Designing an antibody Fv against a phage protein

Target, a phage protein: MSNLKTYVEVHFGGKQRLLKYDVNSACDLEDHFGKGVPAILNEEQIGFRLCRGFYWAGLKWKEHGLTIQRVGLMLNKEIQEEGKTIMDMMEPVMDALKKSRLLNAPKDEFDEQDAVGNEEEPDEDSEVTPN

Starting Fv: VH: QVQLVQSGAEVRKPGASVKVSCKASGDTSSDGISSWVRQAPGQGLEWMGGILPLFGVTNYAQAFQGRVTITANESTSTAYMELSSLRSEDTAIYYCARTSDWFEGAEYWGAGTLVTVSS VL: DIQMTQSPSTLSASIGDRVTITCRASEGISKYLAWYQQKPGKAPKLLIYKASNLQSGAPSRFSGSGSGTDFTLTISSLQPDDFATYYCQQFSLFFGTFGGGTKLEIK

HC and LC denote the antibody's heavy and light chains, each numbered sequentially. Residues without either label belong to the target. All structures here were computed, and every effect on binding reflects how a prediction model judged the interface, with nothing measured.

The site was largely helical. HC Phe55, in CDR-H2, lay against Leu41, Met94, Leu97 and the loop residue Leu103, while HC Trp102 and HC Phe103, in CDR-H3, together covered Met87, Glu91, Met94 and Lys98. The light chain met an acidic patch, with LC Ser30 and LC Tyr32 hydrogen-bonded to Asp88 and LC Lys50 paired with Glu91. Each candidate was compared with its parent, the best design up to that point.

The first candidate changed HC leucine 52 to phenylalanine, HC phenylalanine 55 to leucine and LC serine 30 to glycine. It ranked level with the parent, which was kept. HC Leu55 still reached Leu41, Leu97 and Leu103, but neither it nor HC Phe52 held Met94, and LC Gly30 could not bond to Asp88. The combination apparently tolerated these losses.

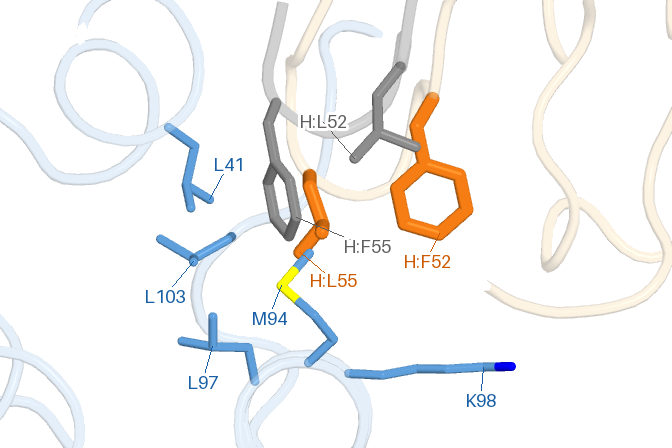
HC phenylalanine 55 to leucine and HC leucine 52 to phenylalanine near Leu41, Met94 and Leu97, with old side chains gray, new ones orange and target residues blue. Only one of the repeated predictions is pictured each time, with dashes for its possible hydrogen bonds; the text counts only contacts that most of the models share.

Changing HC threonine 58 to isoleucine and LC phenylalanine 94 to lysine gave a better predicted binder, which became the parent. In CDR-L3, the phenylalanine had only grazed Leu41. The lysine hydrogen-bonded to the backbone of Leu41, Asn42 and Glu44 and rested against Ile46. An amine on a long stalk suits exposed carbonyls, making this the likelier contributor, though it was not tested alone. HC Ile58 kept the backbone bond to Asn42.

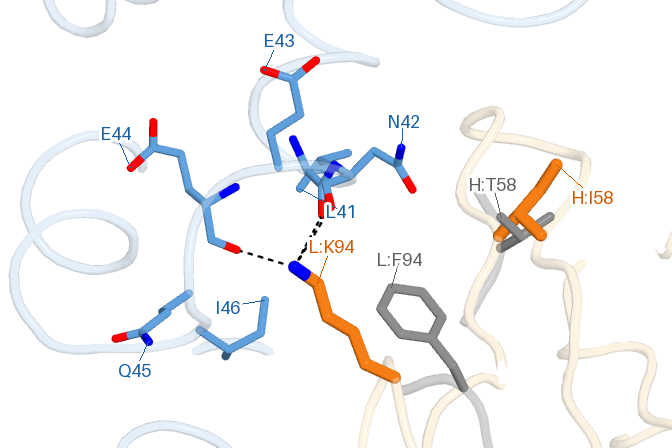
LC phenylalanine 94 to lysine and HC threonine 58 to isoleucine near Leu41, Asn42, Glu44 and Ile46, with the old binder overlaid on the new pose.

LC tyrosine 32 to proline, with LC serine 92 to valine, was predicted to destabilize the complex severely. The tyrosine, in CDR-L1, had lain against Met87, Asp88 and Glu91 while hydrogen-bonding to Asp88. Proline, lacking both the aromatic face and the hydroxyl, made no lasting contact. LC Val92 only brushed Met87, as the serine had.

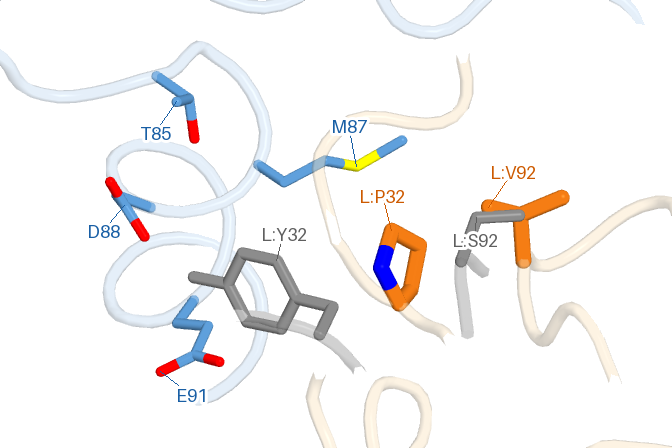
LC tyrosine 32 to proline and LC serine 92 to valine near Met87, Asp88 and Glu91.

HC isoleucine 58 to leucine was computed to be neutral and was not adopted. The bond to Asn42 survived, as expected for one made by the binder's main chain.

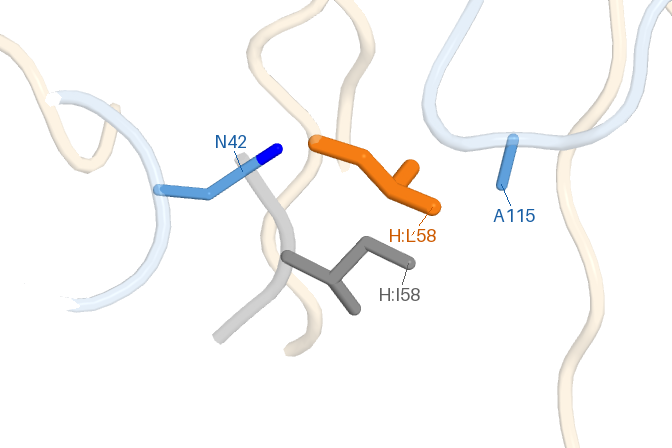
HC isoleucine 58 to leucine near Asn42 and Ala115.

Another candidate combined HC aspartate 27 to serine, HC leucine 54 to glutamine and LC tyrosine 32 to valine. It ranked lower. LC Val32 reached Met87 but neither acid, HC Gln54 gave up the leucine's packing on Lys98, and HC position 27 stayed out of contact. In the shifted pose, LC Lys94 lost its bonds to Leu41 and Asn42. New hydrogen bonds elsewhere evidently did not compensate.

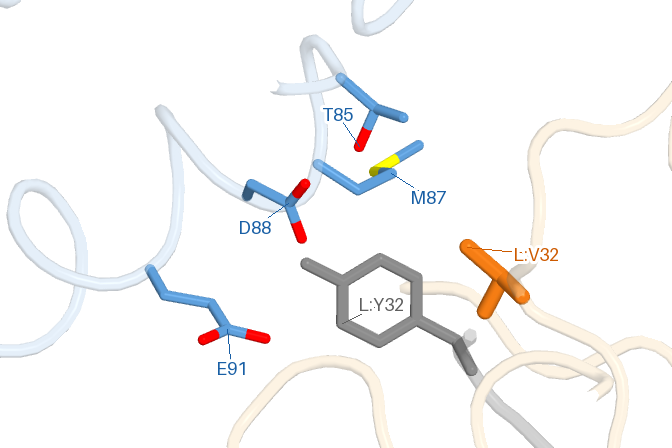
LC tyrosine 32 to valine near Met87, Asp88 and Glu91.

HC valine 57 to tyrosine made a poorer predicted binder. Both residues sat against Leu41 and Asn42, but the pose moved and LC Lys94 again lost its bonds to their backbone. The large ring probably pushed the partners out of register.

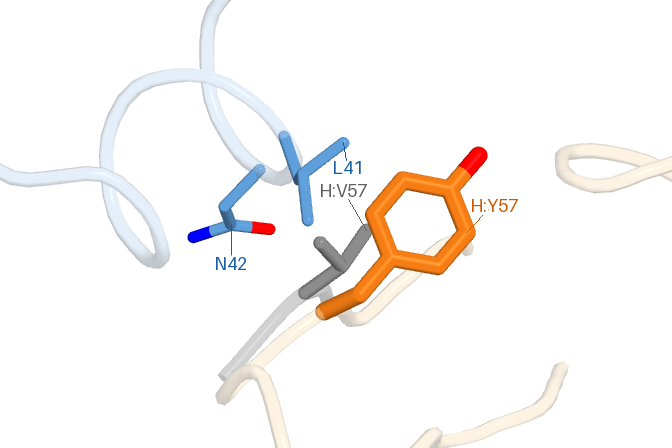
HC valine 57 to tyrosine beside Leu41 and Asn42.

HC valine 57 to isoleucine left the ranking about unchanged, and valine stayed. Isoleucine touched Leu41 but no longer Asn42. One extra carbon seemed to fit without adding anything useful.

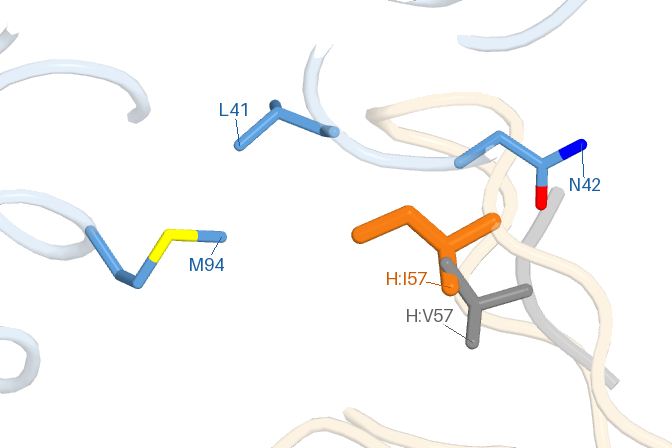
HC valine 57 to isoleucine near Leu41, Asn42 and Met94.

Pairing HC valine 57 to isoleucine with HC serine 29 to aspartate was also computed to be neutral, so the parent stood. HC Asp29, in CDR-H1, came just within reach of Lys98 but formed no salt bridge, and HC Phe103 lost a contact with Met90.

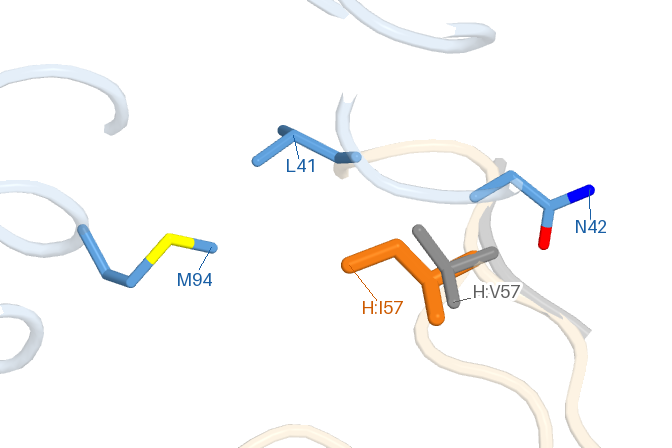
HC valine 57 to isoleucine, from the paired mutations, near Leu41, Asn42 and Met94.

HC proline 53 to leucine was predicted to stabilize the complex and was carried forward. Neither residue had a steady hold on the target, yet LC Ser92 and LC Leu93 now settled against Met87. Removing proline's backbone constraint may have let CDR-H2 adjust, improving the fit indirectly.

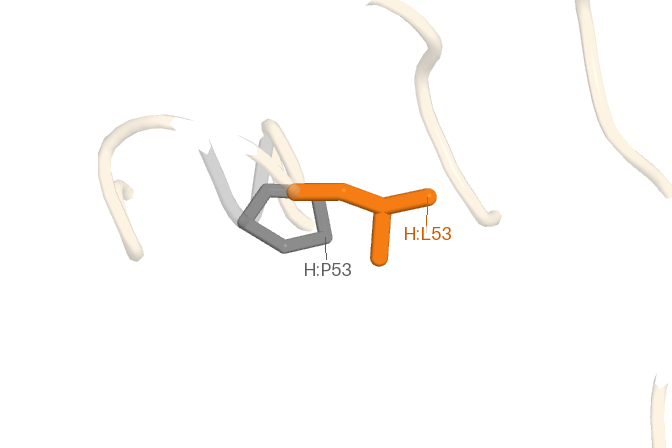
HC proline 53 to leucine, with no target residue close enough to draw.

Next came HC leucine 54 to phenylalanine, HC tryptophan 102 to isoleucine and LC serine 52 to threonine. The candidate ranked higher, and all three passed into the new parent. HC Phe54 kept Lys98 and Asn104 and extended to Leu103, plausibly because a ring covers more nonpolar surface. HC Ile102 retained Met94 but released Lys98, LC Thr52 stayed off the target, and LC Leu93 gained Met90. The credit could not be divided among the mutations.

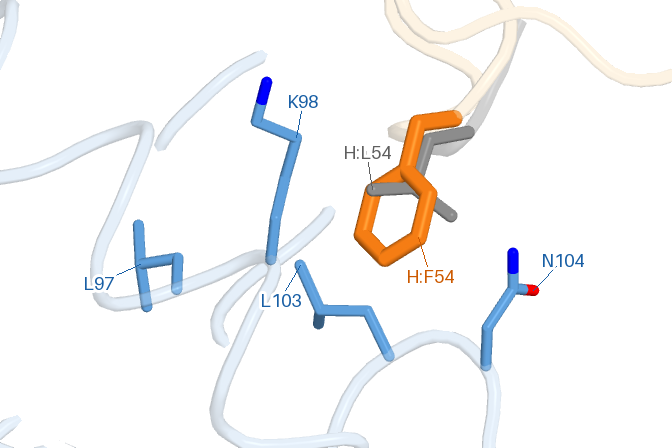
HC leucine 54 to phenylalanine near Lys98, Leu103 and Asn104, with the old binder overlaid on the new pose.

LC serine 30 to valine, with LC serine 92 to leucine, was computed to be strongly unfavorable. LC Val30 still touched Thr85 but could not hydrogen-bond to Asp88, and LC Leu92 met Met87 as the serine had. Since an earlier candidate tolerated LC Gly30, the missing bond was probably not the whole cause. Nonpolar bulk at either position may have mattered.

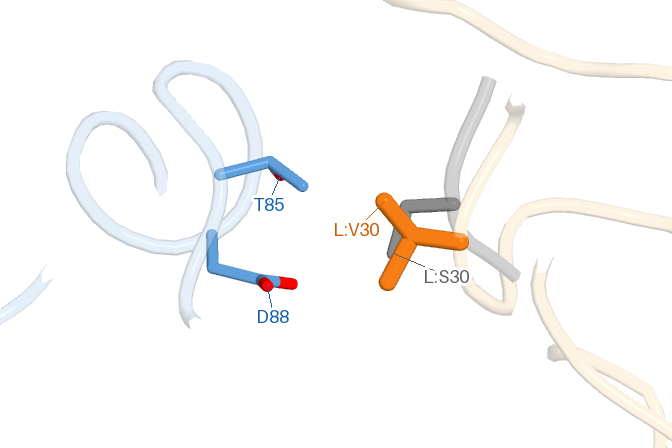
LC serine 30 to valine near Thr85 and Asp88.

HC phenylalanine 103 to asparagine gave a far poorer predicted binder. The ring had spanned Met87, Glu91 and Met94 along one helix face, and the short, polar asparagine held none of them. Made alone, this mutation pointed directly to the value of nonpolar cover over the methionines.

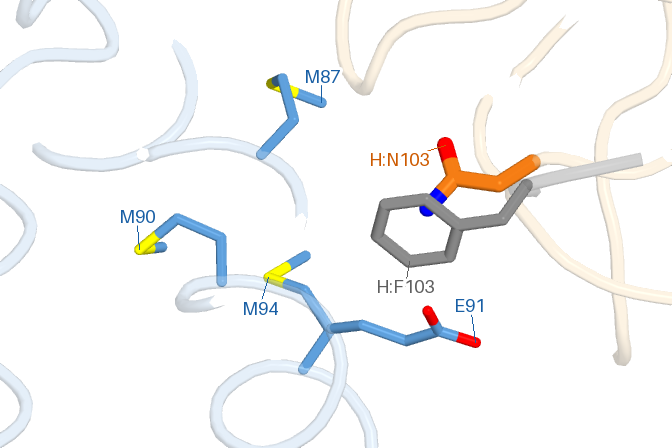
HC phenylalanine 103 to asparagine near Met87, Glu91 and Met94.

LC glycine 96 to serine was computed to be favorable and entered the parent. The pose shifted, but neither residue made a stable contact, so the contacts did not explain the gain. Serine may have restrained CDR-L3.

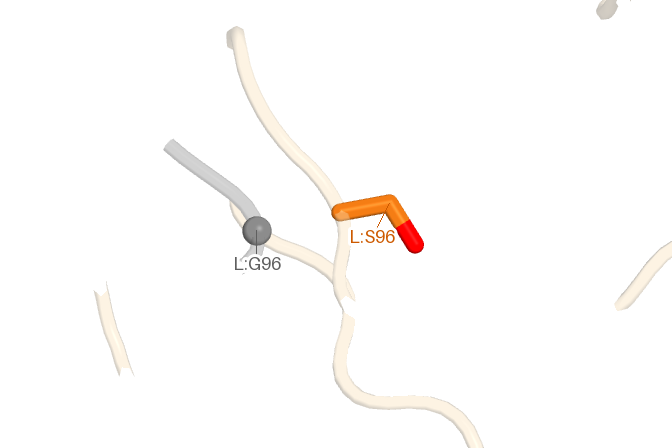
LC glycine 96 to serine, with no target residue near enough to show.

With LC glutamine 55 to glutamate and LC serine 92 to asparagine, the candidate ranked alongside the parent and did not replace it. LC position 55 lay off the interface, and LC Asn92 preserved the contact with Met87, suggesting room for a modest polar side chain.

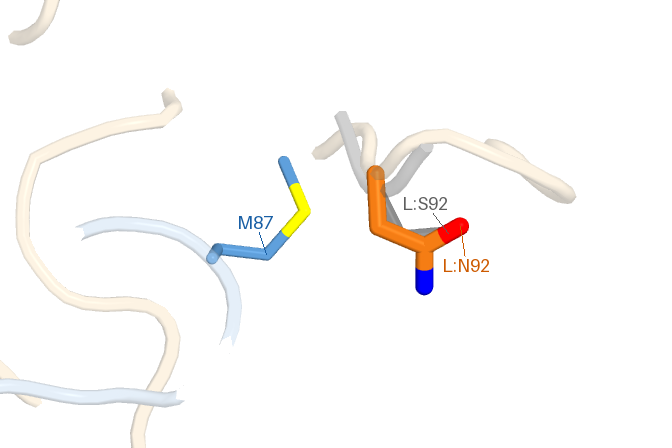
LC serine 92 to asparagine beside Met87, with the old binder overlaid on the new pose.

HC threonine 28 to isoleucine, HC valine 57 to isoleucine and HC phenylalanine 103 to lysine together ranked much lower. HC Lys103 touched Glu91 without a salt bridge and abandoned both methionines. HC Ile28 made no contact and HC Ile57 had been tolerated before, so losing the ring was the probable cause.

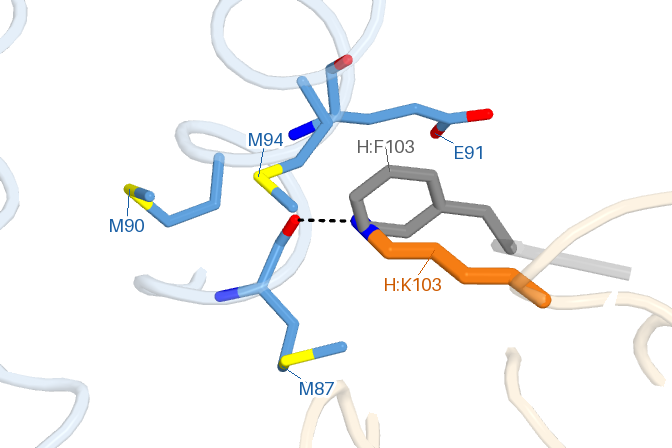
HC phenylalanine 103 to lysine near Met87, Glu91 and Met94.

HC serine 30 to lysine made little predicted difference and was dropped. Neither residue engaged the target. HC Asp31 gained a backbone bond to Lys98 while LC Leu93 lost Met90, changes that may have offset each other.

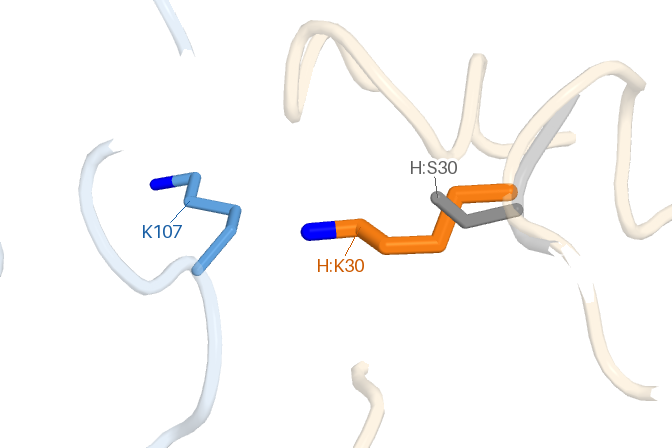
HC serine 30 to lysine near Lys107, with the old binder overlaid on the new pose.

HC isoleucine 58 to glycine, with LC serine 30 to methionine, was a much poorer predicted binder. The parent had bonded to Asn42 and Asp88 through these positions, but the candidate could not be placed reliably, so its contacts were unknown. A looser CDR-H2 or nonpolar bulk beside Asp88 could have been responsible.

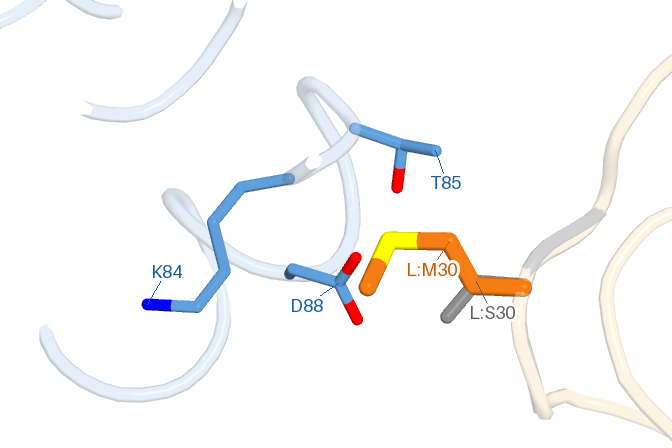
LC serine 30 to methionine near Lys84, Thr85 and Asp88, with the variant overlaid on the parent's pose.

The best design overall carried HC Leu53, HC Phe54, HC Ile58, HC Ile102, LC Thr52, LC Lys94 and LC Ser96. It ranked far higher than the start, and its interface was predicted with confidence.

Final Fv: VH: QVQLVQSGAEVRKPGASVKVSCKASGDTSSDGISSWVRQAPGQGLEWMGGILLFFGVINYAQAFQGRVTITANESTSTAYMELSSLRSEDTAIYYCARTSDIFEGAEYWGAGTLVTVSS VL: DIQMTQSPSTLSASIGDRVTITCRASEGISKYLAWYQQKPGKAPKLLIYKATNLQSGAPSRFSGSGSGTDFTLTISSLQPDDFATYYCQQFSLKFSTFGGGTKLEIK

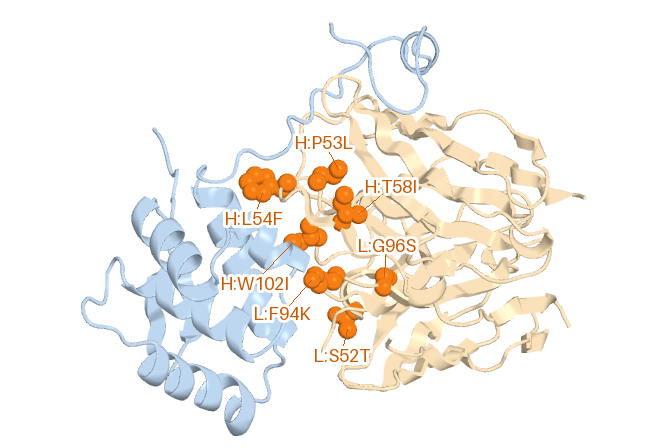
The final complex, with the target pale blue, the binder pale orange and side chains that differ from the start as orange spheres.

The predictions favored nonpolar cover over the target's methionines and leucines: phenylalanine at HC 103 across Met87 and Met94, supported by HC Ile102 and LC Leu93, and hydrophobic side chains at HC 54 and 55 toward Leu103. Around that core, they favored tyrosine at LC 32 against Asp88 and Glu91, lysine at LC 94 reaching the backbone from Leu41 to Glu44, and a compact aliphatic residue at HC 57. The final model also kept salt bridges from LC Lys50 to Glu91 and HC Asp101 to Lys98, although that aspartate sat close to the like charges of Glu91 and Asp95. Leucine at HC 53 and serine at LC 96 were predicted to help without touching the target.

The predictions argued against a polar or charged residue at HC 103 and a large ring at HC 57. On the less direct evidence of combined mutations, they also disfavored removing LC Tyr32 or adding nonpolar bulk at LC 30 and 92.